Client: The target is an intracellular sulfur oxidation DsrE/DsrF family protein from Gammaproteobacteria.

Target sequence: MAITQLLIHAPTVDALKRAQNNARNLLKLEPDAQIEIVINGPATALAVTLSDEDILSRLVICRNSLQAQTLSAQDQVKQVDAAVQYLAHQQAKGWSYIRA

Starting minibinder: SLEEFLEELEEEFEGFSEEEREELLEFIREFLEENRERIREARPEVEEVFRAQLRLAKGRSVEAVQAAMENAAEAIIEEAEAQQ

The predicted pose of the binder on its target:
């Protein structure tokens, strides 16, 4: 079976709460799954509070969202110029997409 | 309590002068008092946002940190209100 590559899009605070559980649940079933949690909009406010290293390693935060809200993110967390561009590029590479 | 939360934040003020620390603490106190009813269901999340932005504040001005705290708290509060 091919390894799952999944983008979990979290544009709201509640979506990010669900995205964390979605990632954990999928990893219990498919430990080799590649999962990215892509953050934009209001979810950015919650994203910068997170400390679980497994979750932090999977976060991709929209830099435009950080700048618009004047937020700082954890140093180890990946940032991209714009979530919309990143999501489009990853899907073009064959990643699956859900909105949490 | 509010005072207990503010005491917990003392570790997060490294890099700020005493004057800057007092400005930030007063901002936090006023925000939490003025928004007491609005934040009741999301208060732990708002407090965690404040803690995170102080922790991540290296090299930022007081004004930038205040803006970050306010913007993040408003996002959390507005979502909580929309779900009520």
């Amino acid at each position: 079976m091919a390894i799952t590559q999944l983008l979990i899009h979290a544009p709201t605070v509640d979506a990010l709460k669900r995205a964390q559980n979605n990632a954990r649940n999928l990893l219990k079933l498919e430990p080799d799954a590649q999962i990215e949690i892509v953050i934009n909009g209001p979810a950015t406010a919650l994203a910068v509070t997170l400390s679980d290293e497994d979750i932090l390693s999977r976060l991709v935060i929209c830099r435009n969202s950080l700048q618009a809200q004047t937020l700082s993110a954890q140093d180890q967390v990946k940032q991209v110029d714009a979530a919309v561009q990143y999501l489009a590029h990853q899907q073009a590479k064959g990643w699956s997409y859900i909105r949490a | 309590s509010l005072e207990e939360f503010l005491e917990e934040l003392e570790e997060e003020f490294e890099g700020f002068s005493e004057e800057e620390r007092e400005e930030l603490l007063e901002f936090i106190r006023e925000f939490l008092e003025e928004n007491r009813e609005r934040i009741r269901e999301a208060r732990p999340e708002v407090e965690e946002v404040f803690r995170a932005q102080l922790r991540l504040a290296k090299g930022r001005s007081v004004e930038a940190v205040q803006a970050a705290m306010e913007n993040a708290a408003e996002a959390i509060i507005e979502e909580a209100e929309a779900q009520q």

Consultant: All structures and effects on binding here are computed, reflecting a model's judgment of the interface rather than measurements.

Client: What does the binder mutant V49->L + L56->N + E79->A do?

Consultant: V49 rests against target T49, and L56 against target S72 and A73. E79 contacts target T12 and V13 and hydrogen-bonds to the backbone of V13 and D14, close to D14's like charge. Predicted affinity is far lower. The model finds no reliable binding pose, and the three edits' effects can't be separated.

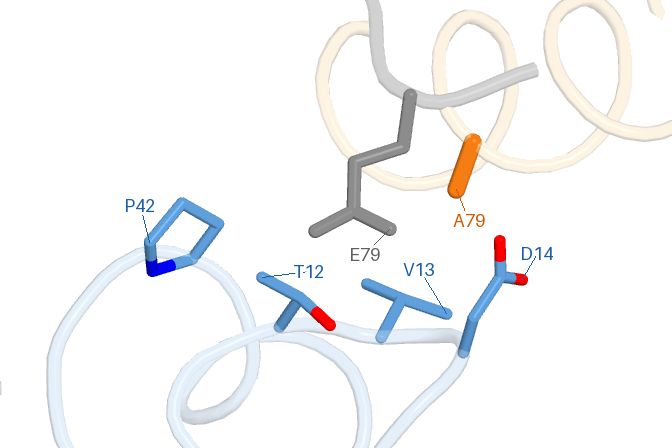
E79->A beside target T12, V13, D14 and P42, with the old side chain gray, the new one orange and target residues blue. Only one of the repeated predictions is pictured each time, with dashes for its possible hydrogen bonds; some don't hold up in repeat predictions, and the text doesn't count them.

Client: What about A68->L?

Consultant: Binder A68, in helix 4, lies against target L71. The modelled interaction gets much weaker, with no dependable placement. Leucine probably needs more room than this close approach allows.

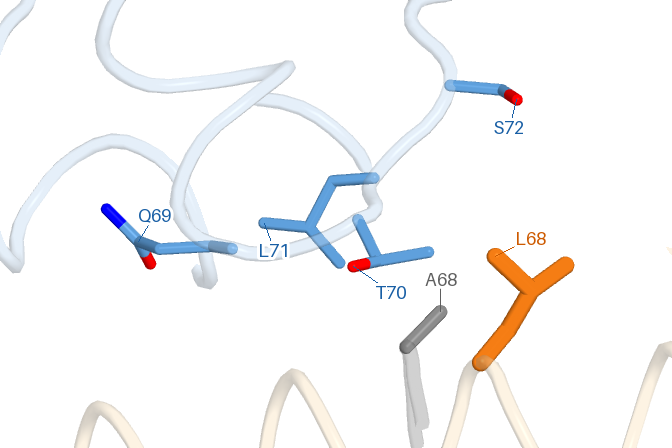
A68->L with target Q69, T70, L71 and S72.

Client: And R60->V?

Consultant: R60 reaches from a binder loop to touch target T70, hydrogen-bonding to its backbone and to target S72. This mutant is inferior by the score, and its pose is uncertain. Valine's short, nonpolar side chain cannot make those hydrogen bonds, which may explain the loss.

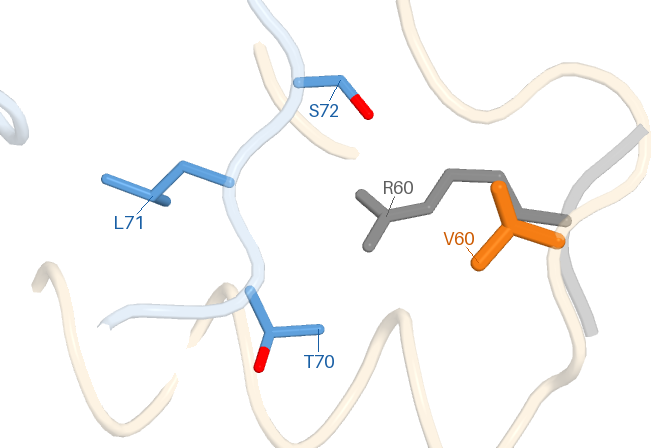
R60->V near target T70, L71 and S72.

Client: How does P44->E + L56->N + A64->E fare?

Consultant: In binder helix 3, P44 has no consistent target contact, while L56 meets target S72 and A73. A64, in helix 4, grazes target T70. The combination is far less likely to bind, by the model. Without a trustworthy pose, the contacts can't show which edit is responsible.

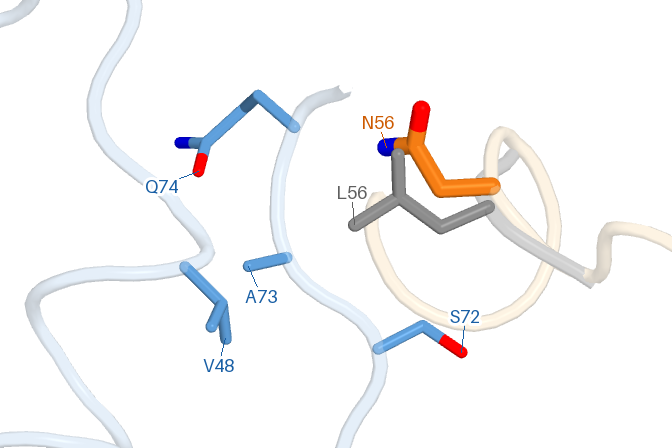
L56->N overlaid on the baseline pose, with target V48, S72, A73 and Q74.

Client: What happens with E45->K + A67->L + A72->T?

Consultant: Binder E45 forms a salt bridge with target K17, while A67 and A72 sit against target T70 and A45, respectively. These edits are predicted to diminish binding sharply, leaving no clear docking position. Lysine could repel K17, and the larger replacements for alanine could crowd the interface, but neither effect is isolated.

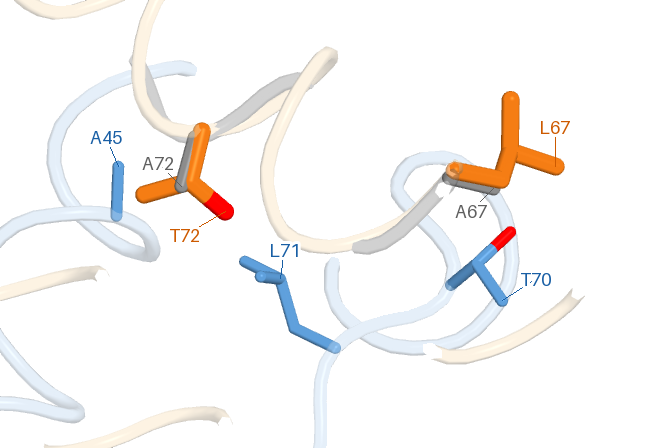
A72->T and A67->L overlaid on the baseline pose, with target A45, T70 and L71.

Client: What does R60->L give?

Consultant: It replaces the arginine that hydrogen-bonds to target S72 and the T70 backbone. Predicted affinity is lower, and the binder's placement is unresolved. Leucine reaches farther than valine but is also nonpolar, suggesting that this baseline benefits from arginine's polar contacts.

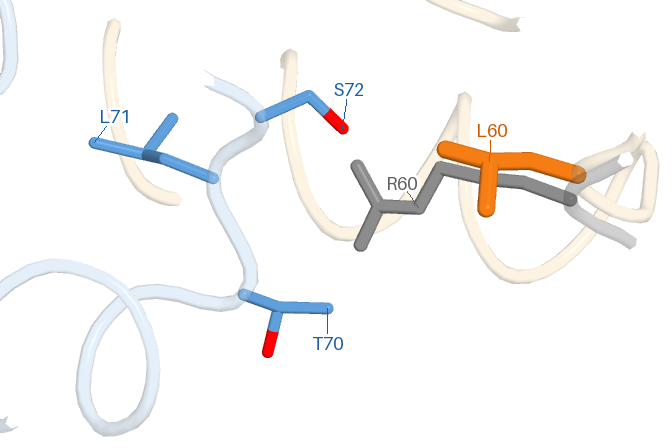
R60->L alongside target T70, L71 and S72.

Client: And I76->L?

Consultant: I76, in binder helix 4, only brushes target V13 and A45. The modelled interaction gets much stronger, and this mutant becomes the baseline. L76 nestles against target V13, A45 and L46, and binder Q53 gains packing against target S72. Leucine is the same size as isoleucine but branches farther from the backbone, which probably fits this hydrophobic patch better.

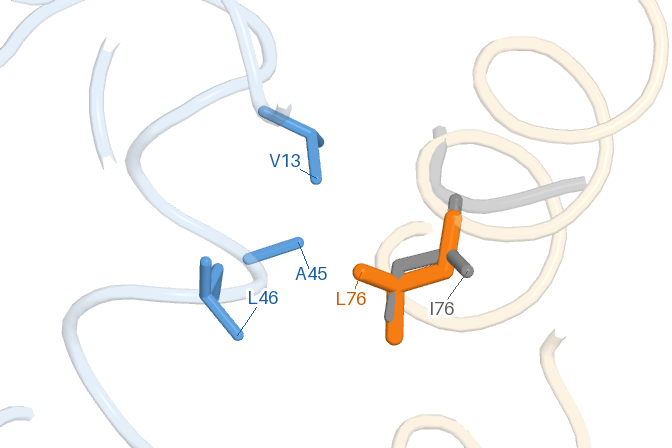
I76->L with target V13, A45 and L46.

Client: How does A64->Q compare with that baseline?

Consultant: Binder A64 makes only glancing contact with target T70. The mutant is inferior by the score. Glutamine also just skims T70, so the contacts don't explain the decline.

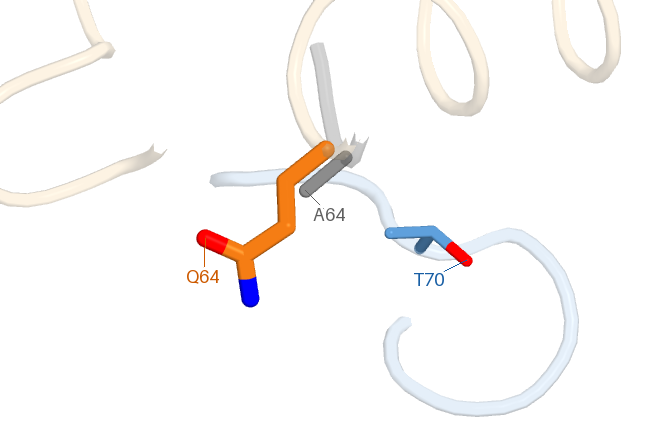
A64->Q beside target T70.

Client: What about R60->I + A64->L + L76->F?

Consultant: R60 hydrogen-bonds to target T70 and S72, A64 grazes T70, and L76 covers target V13, A45 and L46. Together the edits are predicted to diminish binding. I60 keeps only a faint touch on S72, L64 leans on T70, and F76 meets the same residues as leucine. Binder E79 gains contact with target D14, while binder A72 loses target A45. The missing hydrogen bonds or a shift around the bulky ring could be the cause.

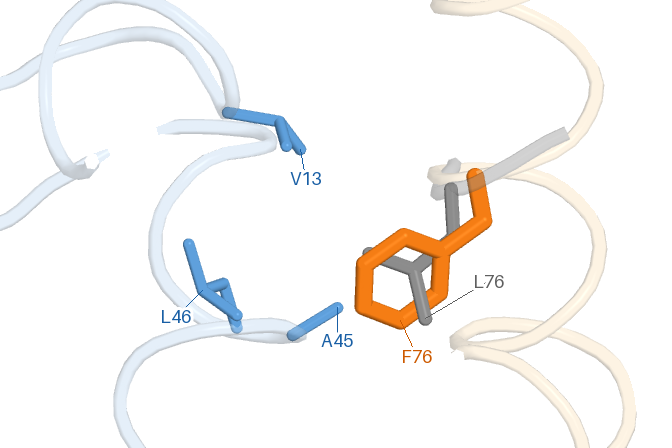
L76->F with target V13, A45 and L46.

Client: What does V49->L do alone?

Consultant: V49, in binder helix 3, sits against target T49. Predicted affinity is much lower, and no convincing complex emerges. The spot seems too tight for leucine, which may also have hurt the first mutant.

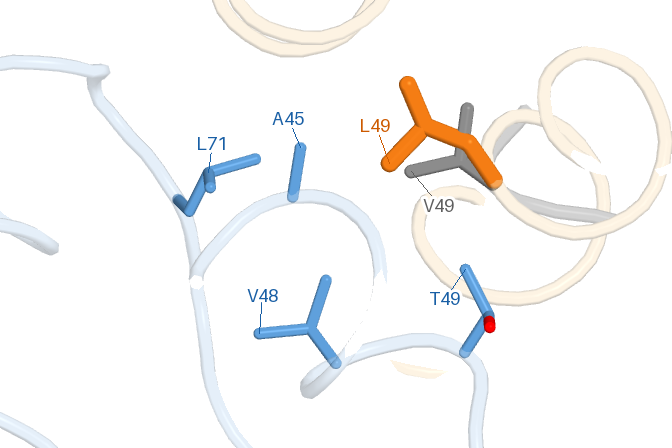
V49->L among target A45, V48, T49 and L71.

Client: And F50->W + Q53->M + L76->I?

Consultant: Binder F50 has no stable target contact. Q53 lies along target L71 and S72 and hydrogen-bonds to the S72 backbone, while L76 meets target V13, A45 and L46. By the model, this mutant is far less likely to bind, and it lacks a settled pose. Methionine gives up the hydrogen-bonding amide and isoleucine reverses an earlier gain, so both are plausible causes. Tryptophan's share is unknown.

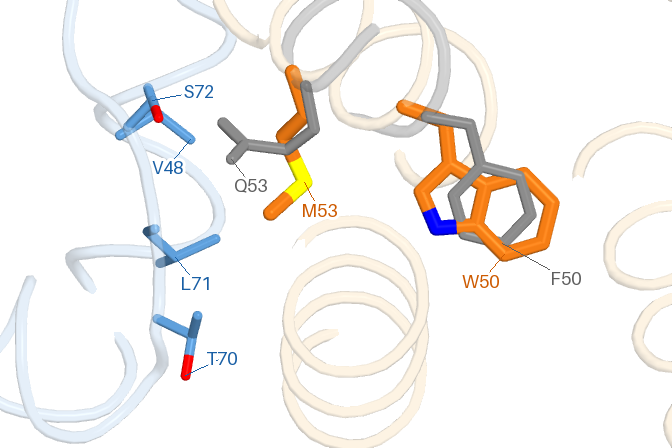
Q53->M and F50->W overlaid on the baseline pose, with target V48, T70, L71 and S72.

Client: How does A64->Y + E79->M + Q83->Y turn out?

Consultant: All three are in binder helix 4. A64 brushes target T70, E79 contacts target T12 and V13 and hydrogen-bonds to the V13 backbone, and Q83 touches and hydrogen-bonds to target D14. The mutant is far inferior by the score and can't be placed reliably. Added bulk or lost polar contacts might be responsible.

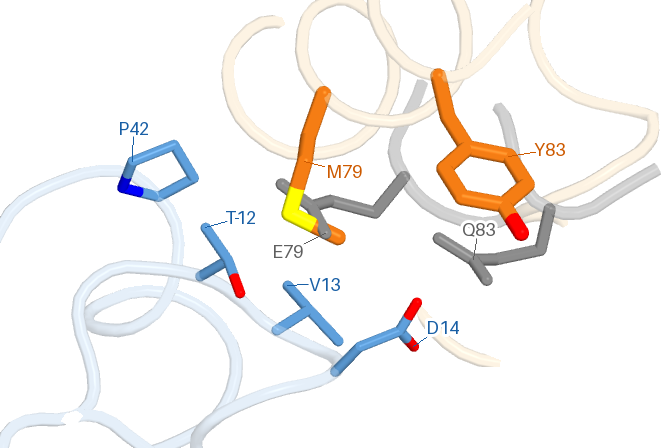
E79->M and Q83->Y near target T12, V13, D14 and P42.

Client: What about A75->V?

Consultant: Binder A75, in helix 4, rests on target P42. The modelled interaction gets weaker. Valine keeps P42 and also reaches target A45, so the contacts alone don't account for this. Its branching near the backbone may suit the helix less well than alanine does.

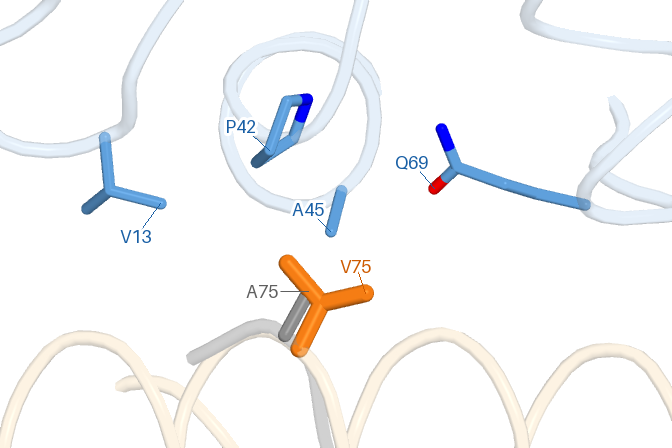
A75->V with target V13, P42, A45 and Q69.

Client: And Q53->Y?

Consultant: Q53, in binder helix 3, fits against target L71 and S72 and hydrogen-bonds to the S72 backbone. The edit is predicted to diminish binding greatly, leaving the pose in doubt. A large, rigid ring probably can't reproduce the slim amide's fit against this target loop.

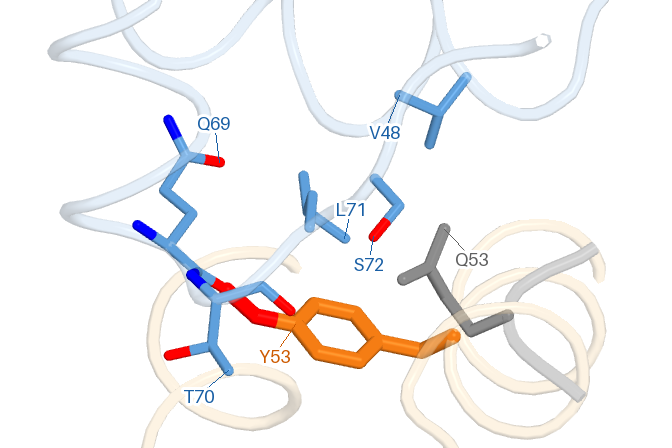
Q53->Y beside target V48, Q69, T70, L71 and S72.

Client: What happens with L56->N + A68->G + E79->A?

Consultant: In this baseline, L56 touches target S72, A73 and Q74, and binder A68 meets target L71. E79 contacts target T12 and V13, with a hydrogen bond to the V13 backbone. Predicted affinity is far higher, so these edits join L76 in the baseline.

N56 hydrogen-bonds to the S72 backbone while still touching S72 and A73. G68 skims target Q69, T70 and L71, and A79 rests on V13. Binder R60 loses its contacts with target T70, and binder A75 loses target P42. The new hydrogen bond, extra room at glycine and removal of a negative charge near target D14 could each help, but none is isolated. N56 and A79 each appear earlier in far inferior mutants, so the surrounding sequence seems to matter.

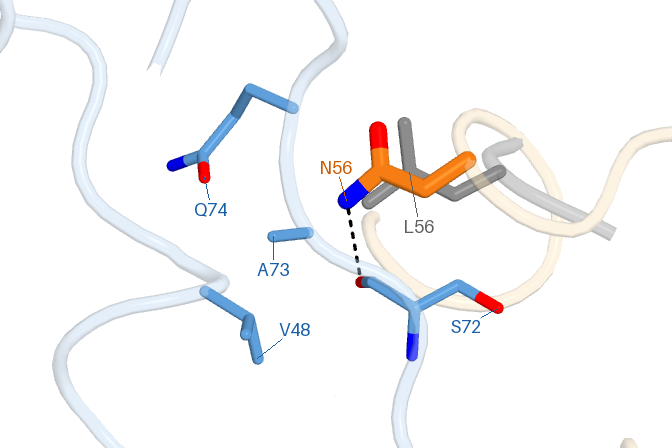
L56->N with target V48, S72, A73 and Q74.

Client: What does G68->V do?

Consultant: Binder G68 lightly touches target Q69, T70 and L71. The modelled interaction gets far weaker, with no credible docking arrangement. As with leucine here, a larger side chain probably collides with the target.

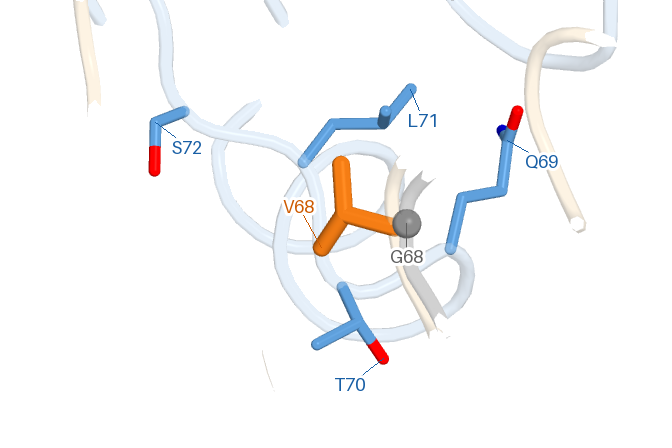
G68->V overlaid on the baseline pose, with target Q69, T70, L71 and S72.

Client: Which design is best overall?

Consultant: The one carrying L56->N + A68->G + I76->L + E79->A. It is far superior to the start by the score, and its interface is predicted with confidence.

Final sequence: SLEEFLEELEEEFEGFSEEEREELLEFIREFLEENRERIREARPEVEEVFRAQLRNAKGRSVEAVQAGMENAAEALIEAAEAQQ

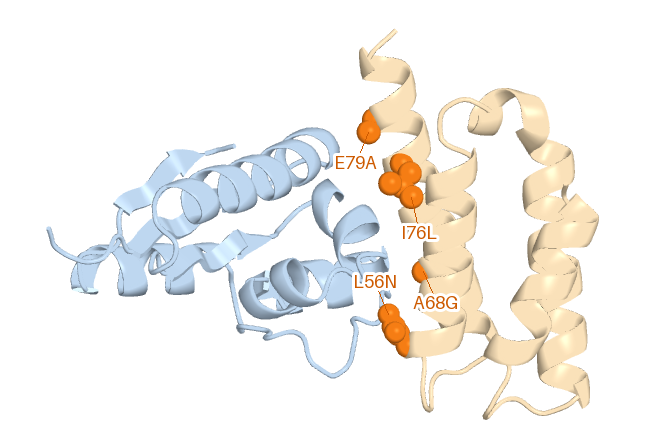
The whole final complex, with the target pale blue, the binder pale orange and side chains that differ from the start as orange spheres.

Client: What does this target want from a binder?

Consultant: The predictions favor closely fitting side chains on binder helices 3 and 4. The clearest preference is leucine over isoleucine at binder position 76, against the hydrophobic patch of target V13, A45 and L46.

They also favor amides facing the target's backbone: binder Q53 and N56 hydrogen-bond to target S72, and binder N71 to target Q69. In the best model, binder Q83 hydrogen-bonds to target D14, and binder E45 and K58 form salt bridges with target K17 and D75, respectively. Of these polar positions, only 53 is edited alone.

Elsewhere on the binder, small residues are favored: valine at 49, glycine or alanine at 68, and alanine at 64 and 75. Alanine at 67, 72 and 79 fits that pattern, though the evidence comes only from combined edits.

The predictions argue against bulk at binder positions 49 and 68, tyrosine at 53, and nonpolar replacements for R60, although that arginine's contacts with target T70 are absent from the best design.